# A minibinder for a homoserine O-acyltransferase

The surface we are covering combines the target's N-terminal strand, the aromatic helix that follows it, an acidic patch and the C-terminal helix. It belongs to a homoserine O-acetyltransferase/O-succinyltransferase family protein from Macrococcus caseolyticus.

Here is the target: MLKKRIFICWAAQYALYKNYGIKPIKNEKKLSGIYLYNINPSHPLYKDRTYYYSPQSRYMQINPEIKAINDLSLISYKGNDIDIITNKKHTDYYFAGHLEYNQYTLAKEYERDLKINSDTPIPENYFIDDSSTPLEARWYSSAEEIYEFILKKE

And here is our 66-residue starting binder: SALKKMQKAREKAEKALEQFDPEEILKIKENFPSISNPSFVEEIGNPAKVYIKDEDGDEVEVLIFN

Here is the predicted structure of the unmutated complex.
């Protein structure tokens, strides 16, 4: 039986719109790189970790209007940039970023997109000095913890 | 591991999306939210859905679409 749903990136924006009528905010500049997000102090994950790093690869930002939706709560954010949202039943999880990326996923996207657009932004905080060799995937341990929390027994 | 399950789910979703014309995918994304009606779910979202198991063996639906 279906117990939970996980929506990532554009799919998260689509699901937020379909389920709650909340339209995404589209930005002119692509957010591309590895960025820090704070865990909401009210969420159980906070006892183990107060922040984490996550790959981001998007022009869209979750609309802060979701804060007015009674059924939704923030799991993590940095200022007005929201990363993870869940509902009161904890059955649905909306991810703006890509904790599911491996060490090389952003590099592959960058190389693909650069072939089409020479102005493609270099992912921030991701390559060593040569802009071709990814740093170690600093998000793996937090990605493991977050996904384990979602998939654990209840 | 839970991360490995999600990484595999992403690989499956990416493979499923290769069957679609990139220009059509771009048009759908550019027309959001006006295209966020049921037709997206039937045309792009349903093929890209992946199901994984939680610790109880229950299904978890995963939809990844950049």
């Amino acid at each position: 039986m279906l117990k939970k749903r996980i929506f990532i990136c554009w799919a998260a924006q689509y699901a937020l719109y379909k389920n709650y009528g909340i339209k995404p905010i589209k930005n002119e500049k692509k957010l591309s790189g590895i960025y820090l997000y704070n865990i909401n102090p009210s969420h159980p994950l906070y006892k183990d970790r107060t922040y984490y790093y996550s790959p981001q690869s998007r022009y869209m930002q979750i609309n802060p209007e979701i804060k007015a939706i009674n059924d939704l709560s923030l799991i993590s954010y940095k200022g007005n940039d929201i990363d993870i949202i869940t509902n009161k039943k904890h059955t649905d999880y909306y991810f703006a970023g890509h904790l599911e990326y491996n060490q090389y996923t952003l590099a592959k996207e960058y190389e693909r997109d650069l072939k089409i657009n020479s102005d493609t932004p270099i992912p921030e905080n991701y390559f060593i000095d040569d802009s071709s060799t990814p740093l170690e995937a600093r998000w793996y341990s937090s990605a493991e913890e977050i996904y384990e929390f979602i998939l654990k027994k209840e | 591991s839970a991360l490995k399950k999600m990484q595999k789910a992403r690989e499956k979703a990416e493979k499923a999306l290769e069957q679609f014309d990139p220009e059509e995918i771009l048009k759908i994304k550019e027309n959001f939210p006006s295209i966020s009606n049921p037709s997206f779910v039937e045309e792009i979202g349903n093929p890209a859905k992946v199901y994984i198991k939680d610790e109880d063996g229950d299904e978890v639906e995963v939809l990844i679409f950049n």

The binder's second strand pairs with the target's first, while its helices and loops reach the surfaces on either side. Every structure and binding outcome here is a computational estimate, with nothing measured. Each round mutates the best design so far, the incumbent.

## The strand pair and the acidic patch

We begin with Y to K at position 51, E to K at position 59 and V to F at position 62. By the model, this design is far less likely to bind. Binder position 51 lets go of target L2, and position 59 loses its backbone hydrogen bonds to target M1 and K3. New lysines may be unwelcome beside this already basic stretch.

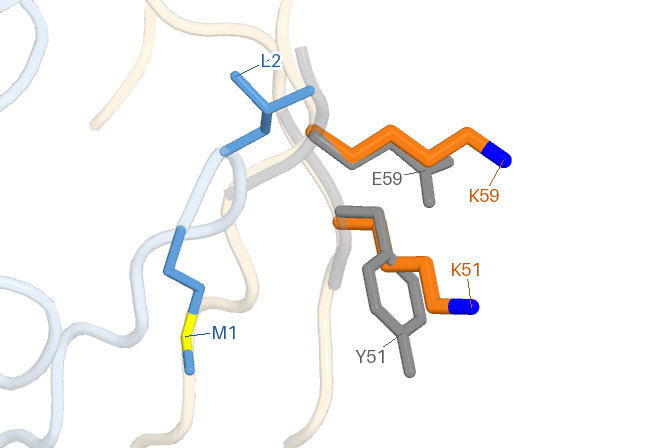
E to K at position 59 and Y to K at position 51 near target M1 and L2, with old side chains gray, new ones orange and target residues blue. The close-ups each come from a single predicted structure, whose polar contacts are dashed; the text follows the consensus of the predictions, so the two can differ.

Round two pairs R to H at position 10 with E to G at position 55, and underperforms in silico. Histidine still touches target E100 and Y101 but, being shorter and mostly neutral, forfeits arginine's salt bridges to E100 and E109. Glycine keeps only a backbone bond to target L151.

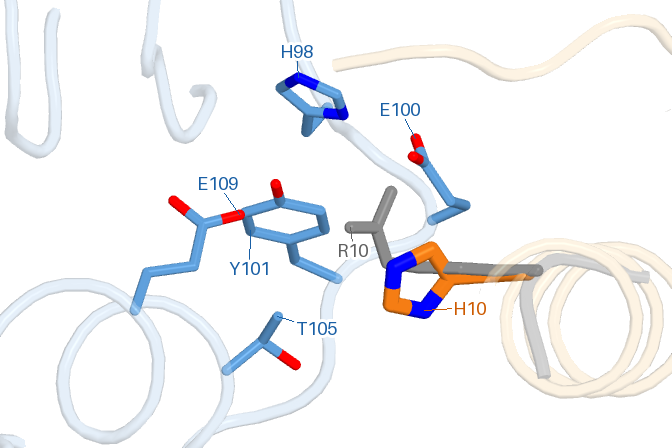
R to H at position 10, with target E100, Y101 and E109.

Next come R to Y at position 10, I to K at position 28 and E to F at position 30. We expect a much weaker binder. Tyrosine adds contact with target T105 but cannot replace the salt bridges. The other mutations loosen contact with target W10 and remove a hydrogen bond to K26, so the blame may be shared.

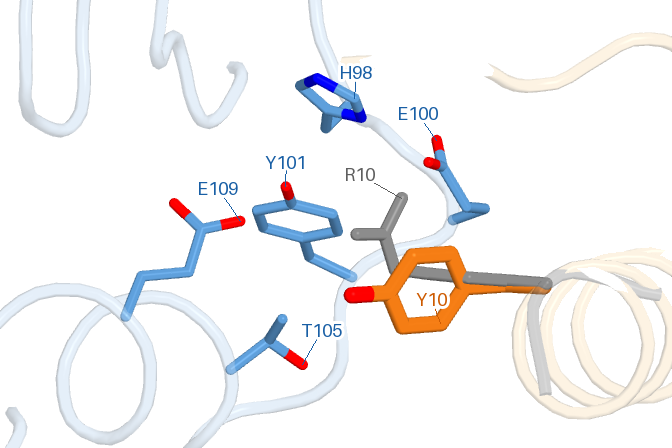
R to Y at position 10, with target E100, Y101, T105 and E109.

Round four makes Q to Y at position 7, L to H at position 63 and F to A at position 65. It underperforms badly in silico. Although tyrosine gains a hydrogen bond to target N102, both strand positions stop packing against target A11, and alanine loses the backbone bond to I8. Binder R10's salt bridges disappear too.

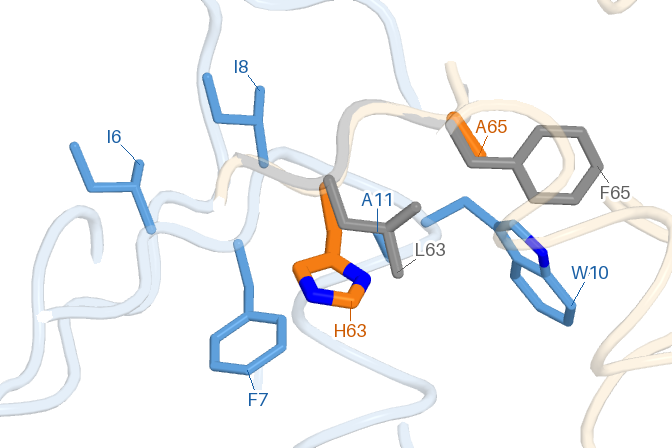
F to A at position 65 and L to H at position 63, with target I8, W10 and A11.

Now take G to A at position 45 and F to M at position 65. The model finds this design more likely to bind, and it becomes the incumbent. Flexible, hydrophobic methionine preserves phenylalanine's contacts with target I8, W10 and A11. Alanine makes no steady contact but may stabilize the binder's third helix, where E42 now forms a salt bridge with target K18.

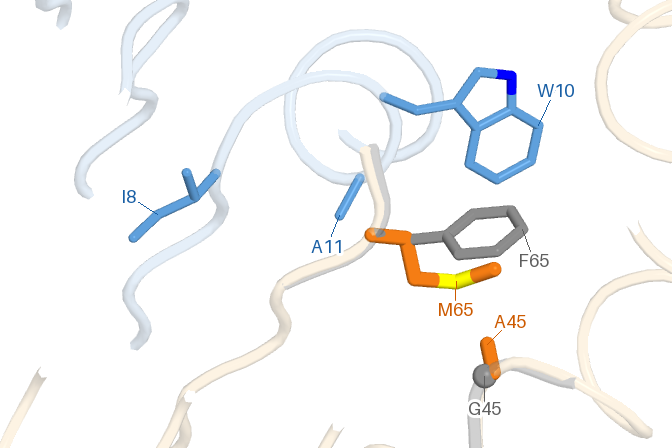
F to M at position 65 and G to A at position 45, with target I8, W10 and A11.

With V to P at position 41 and E to D at position 61, the expected binding is weaker. Aspartate gains a salt bridge to target K3, but proline loses valine's contact with target W10 and may distort its helix. The binder's hydrogen bonds to target K26 also go.

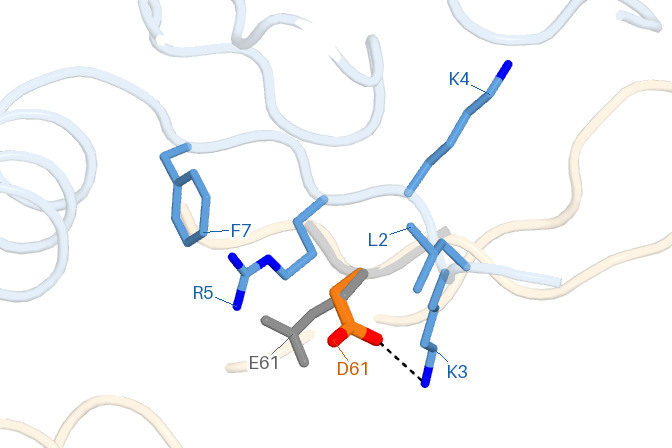
E to D at position 61, with target K3, K4 and R5.

## The aromatic helix and the neighboring strand

Round seven combines F to G at position 32, P to L at position 33 and L to S at position 63. It underperforms in silico. Binder F32 had nestled among target W10, Q13, Y14, Y17 and P24, a space glycine cannot fill. Leucine reaches some of those residues, apparently without compensating, and serine gives up packing on target F7 and A11.

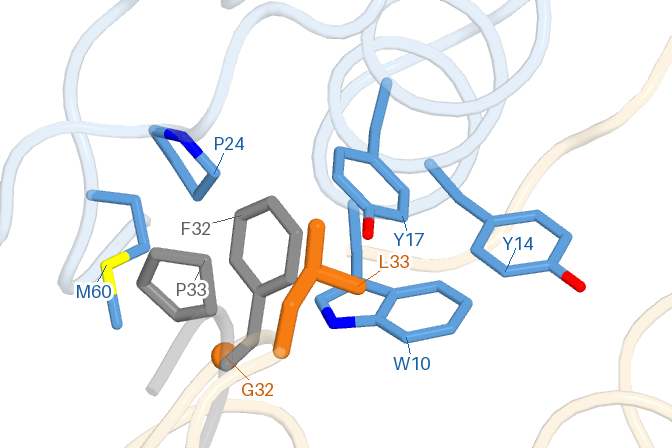
F to G at position 32 and P to L at position 33 near target W10, Y14 and Y17, with the old binder laid onto the new pose.

We then try I to A at position 28, E to Q at position 61 and, again, L to S at position 63. This design outperforms in silico and takes over as incumbent. The strand's backbone bonds survive, while contact with target W10 and A11 thins at the mutated sites. Binder E42 and A45 now rest against target Y14, so the smaller side chains may let the binder settle differently. No single mutation can claim the gain.

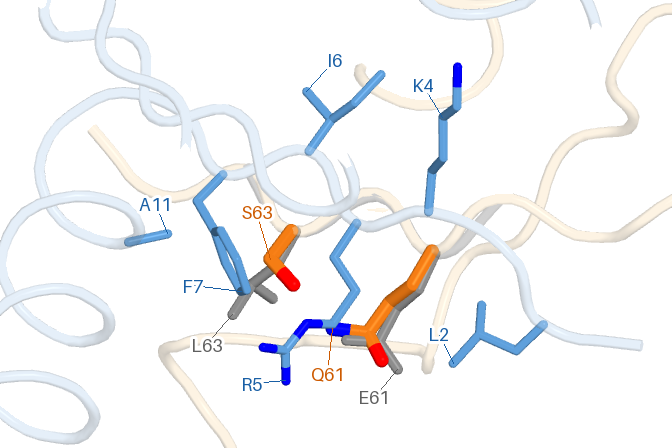
E to Q at position 61 and L to S at position 63, with target R5, I6, F7 and A11.

Round nine brings E to D at position 42, E to G at position 55 and D to N at position 56. Predicted binding is about the same, so the incumbent stays. Aspartate retains the hydrogen bond to target Y14 and the salt bridge to K18, while the loop still touches target L151 and K153. Glycine's tolerance here points to the lost arginine as round two's problem.

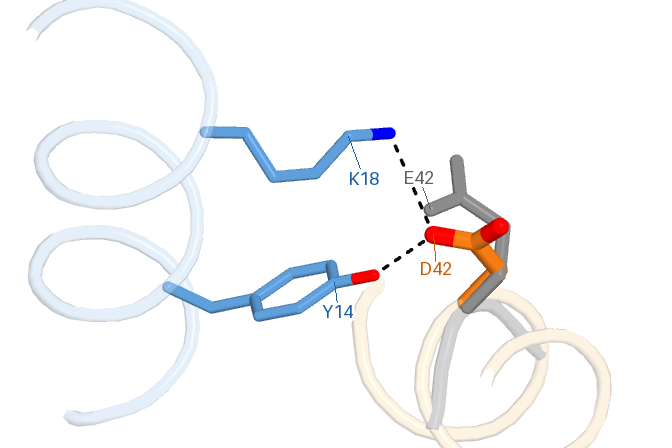
E to D at position 42, with target Y14 and K18.

## The strand and its hairpin turn

What about E to T at position 59 with S to V at position 63? The model rates this less likely to bind. Threonine keeps glutamate's contacts, and valine even restores packing on target A11, so the contacts do not explain the drop.

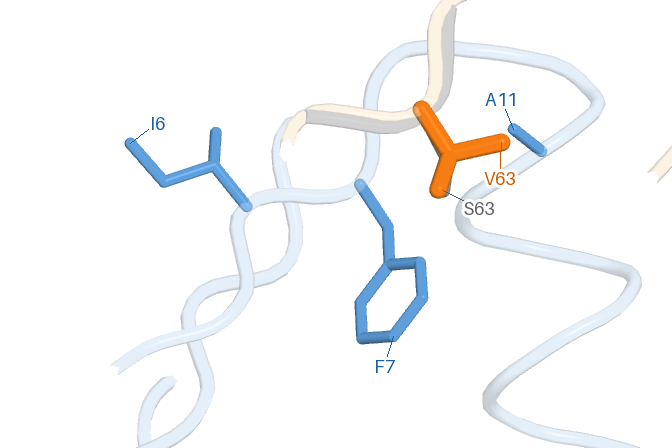
S to V at position 63, with target I6, F7 and A11.

Changing D to S at position 56 and D to E at position 58 leaves the computed outcome essentially level, and neither is kept. Contacts with target K153 and K3 fade, suggesting that they contribute little.

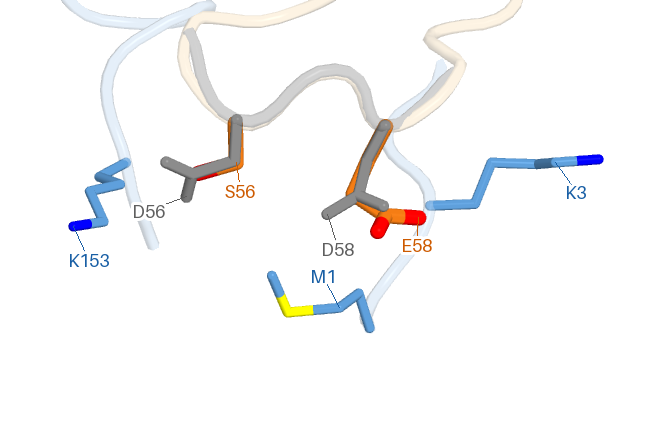
D to E at position 58 and D to S at position 56, with target M1, K3 and K153.

Round twelve repeats E to D at position 42 and adds E to L at position 59. It roughly ties in silico, leaving the incumbent in place. Aspartate again holds target Y14 and K18. Leucine preserves the backbone bonds to target M1 and K3 and the packing on L2, so position 59 seems not to need a negative charge.

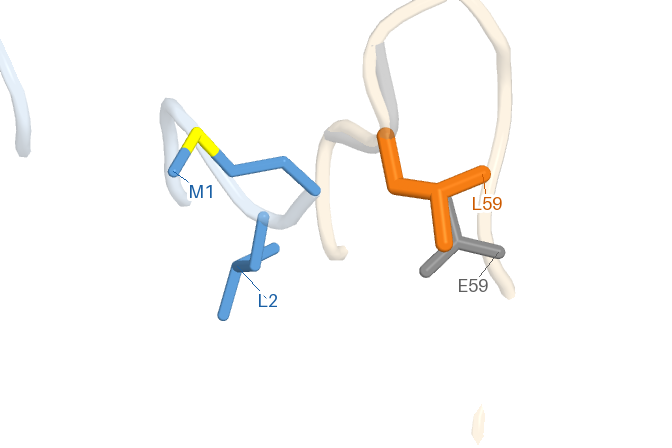
E to L at position 59, with target M1 and L2.

## The loops and their neighbors

Now we change N to E at position 31 and F to M at position 32. The result is expected to be a weaker binder. Position 31 was hardly in contact. Methionine keeps much of phenylalanine's packing but loses target Y17 and the backbone bond to K26, suggesting that a flat ring fits this aromatic cluster better.

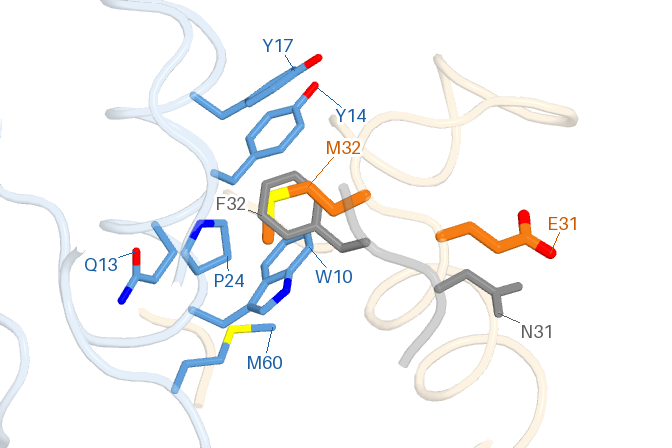
F to M at position 32 and N to E at position 31, with target W10, Y14 and Y17.

Round fourteen makes K to R at position 4, I to K at position 52 and E to N at position 55, and underperforms in silico. None of the new residues contacts the target steadily. Binder positions 52, 54 and 55 all release target L151, and new contacts from binder K53 apparently cannot replace that hydrophobic packing and backbone bonding.

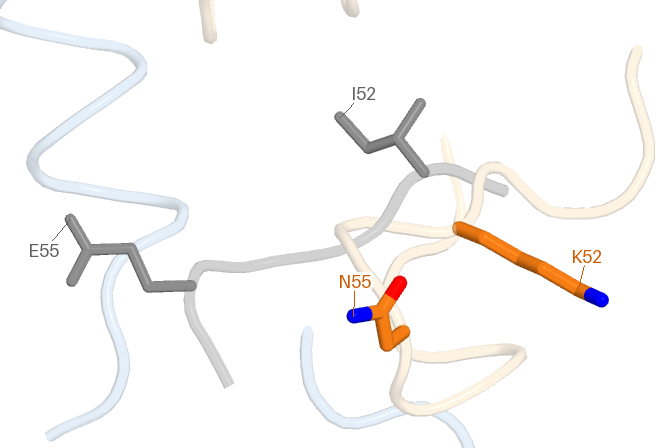
E to N at position 55 and I to K at position 52, with the old binder laid onto the new pose and no target residue close enough to draw.

With K to P at position 29 and P to G at position 33, the design is far less likely to bind, by the model. The new proline still touches target W10, though it may strain the binder's second helix. Glycine abandons target Y17, K23 and P24, and probably loosens the loop, since binder F32 loses its bond to target K26.

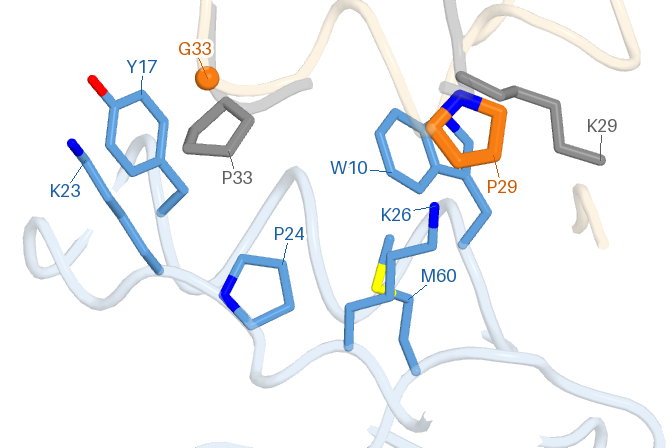
P to G at position 33 and K to P at position 29, with target W10, Y17, K23 and P24.

Round sixteen combines A to G at position 28, P to G at position 33 and E to M at position 42. Again, we expect a much weaker binder. Position 28 leaves target W10, and position 33 only grazes Y17 and K23. Methionine lies against target Y14, Y17 and K18 but cannot form the salt bridge.

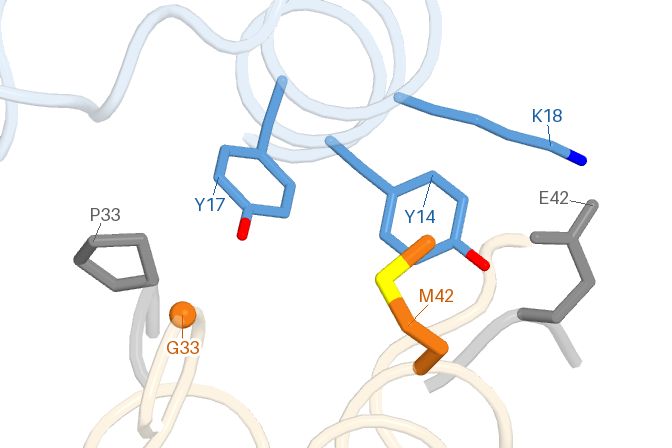
E to M at position 42 and P to G at position 33 near target Y14, Y17 and K18, with the old binder laid onto the new pose.

## The whole interface

The best design is round eight's, which far outperforms the start in silico and has a confidently predicted interface. It carries A28, A45, Q61, S63 and M65.

Its sequence is: SALKKMQKAREKAEKALEQFDPEEILKAKENFPSISNPSFVEEIANPAKVYIKDEDGDEVQVSIMN

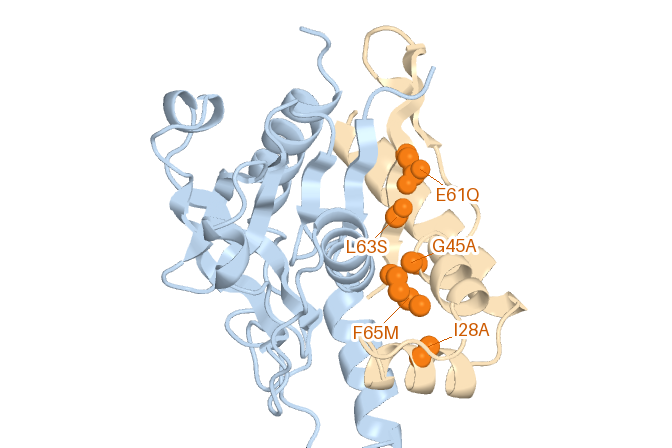
The final complex, with the target pale blue, the binder pale orange and side chains that differ from the start as orange spheres.

So what does this target want? The predictions favor a binder strand, positions 59 to 65, paired with the target's N-terminal backbone, with glutamine at 61, serine at 63 and a sizable hydrophobic residue at 65. They favor binder F32 and P33 against the aromatic helix, an acid at 42 for target Y14 and K18, and arginine at 10 for target E100 and E109. Nonpolar binder residues cover the target's C-terminal helix: I52 on L151, and the unvaried A2, L3 and M6 around Y147.

The turn at binder positions 55 to 58 is fairly forgiving. Although the mutations came in groups, the predictions argue against lysine at 51, 52 or 59, proline at 29 or 41, and glycine at 32 or 33.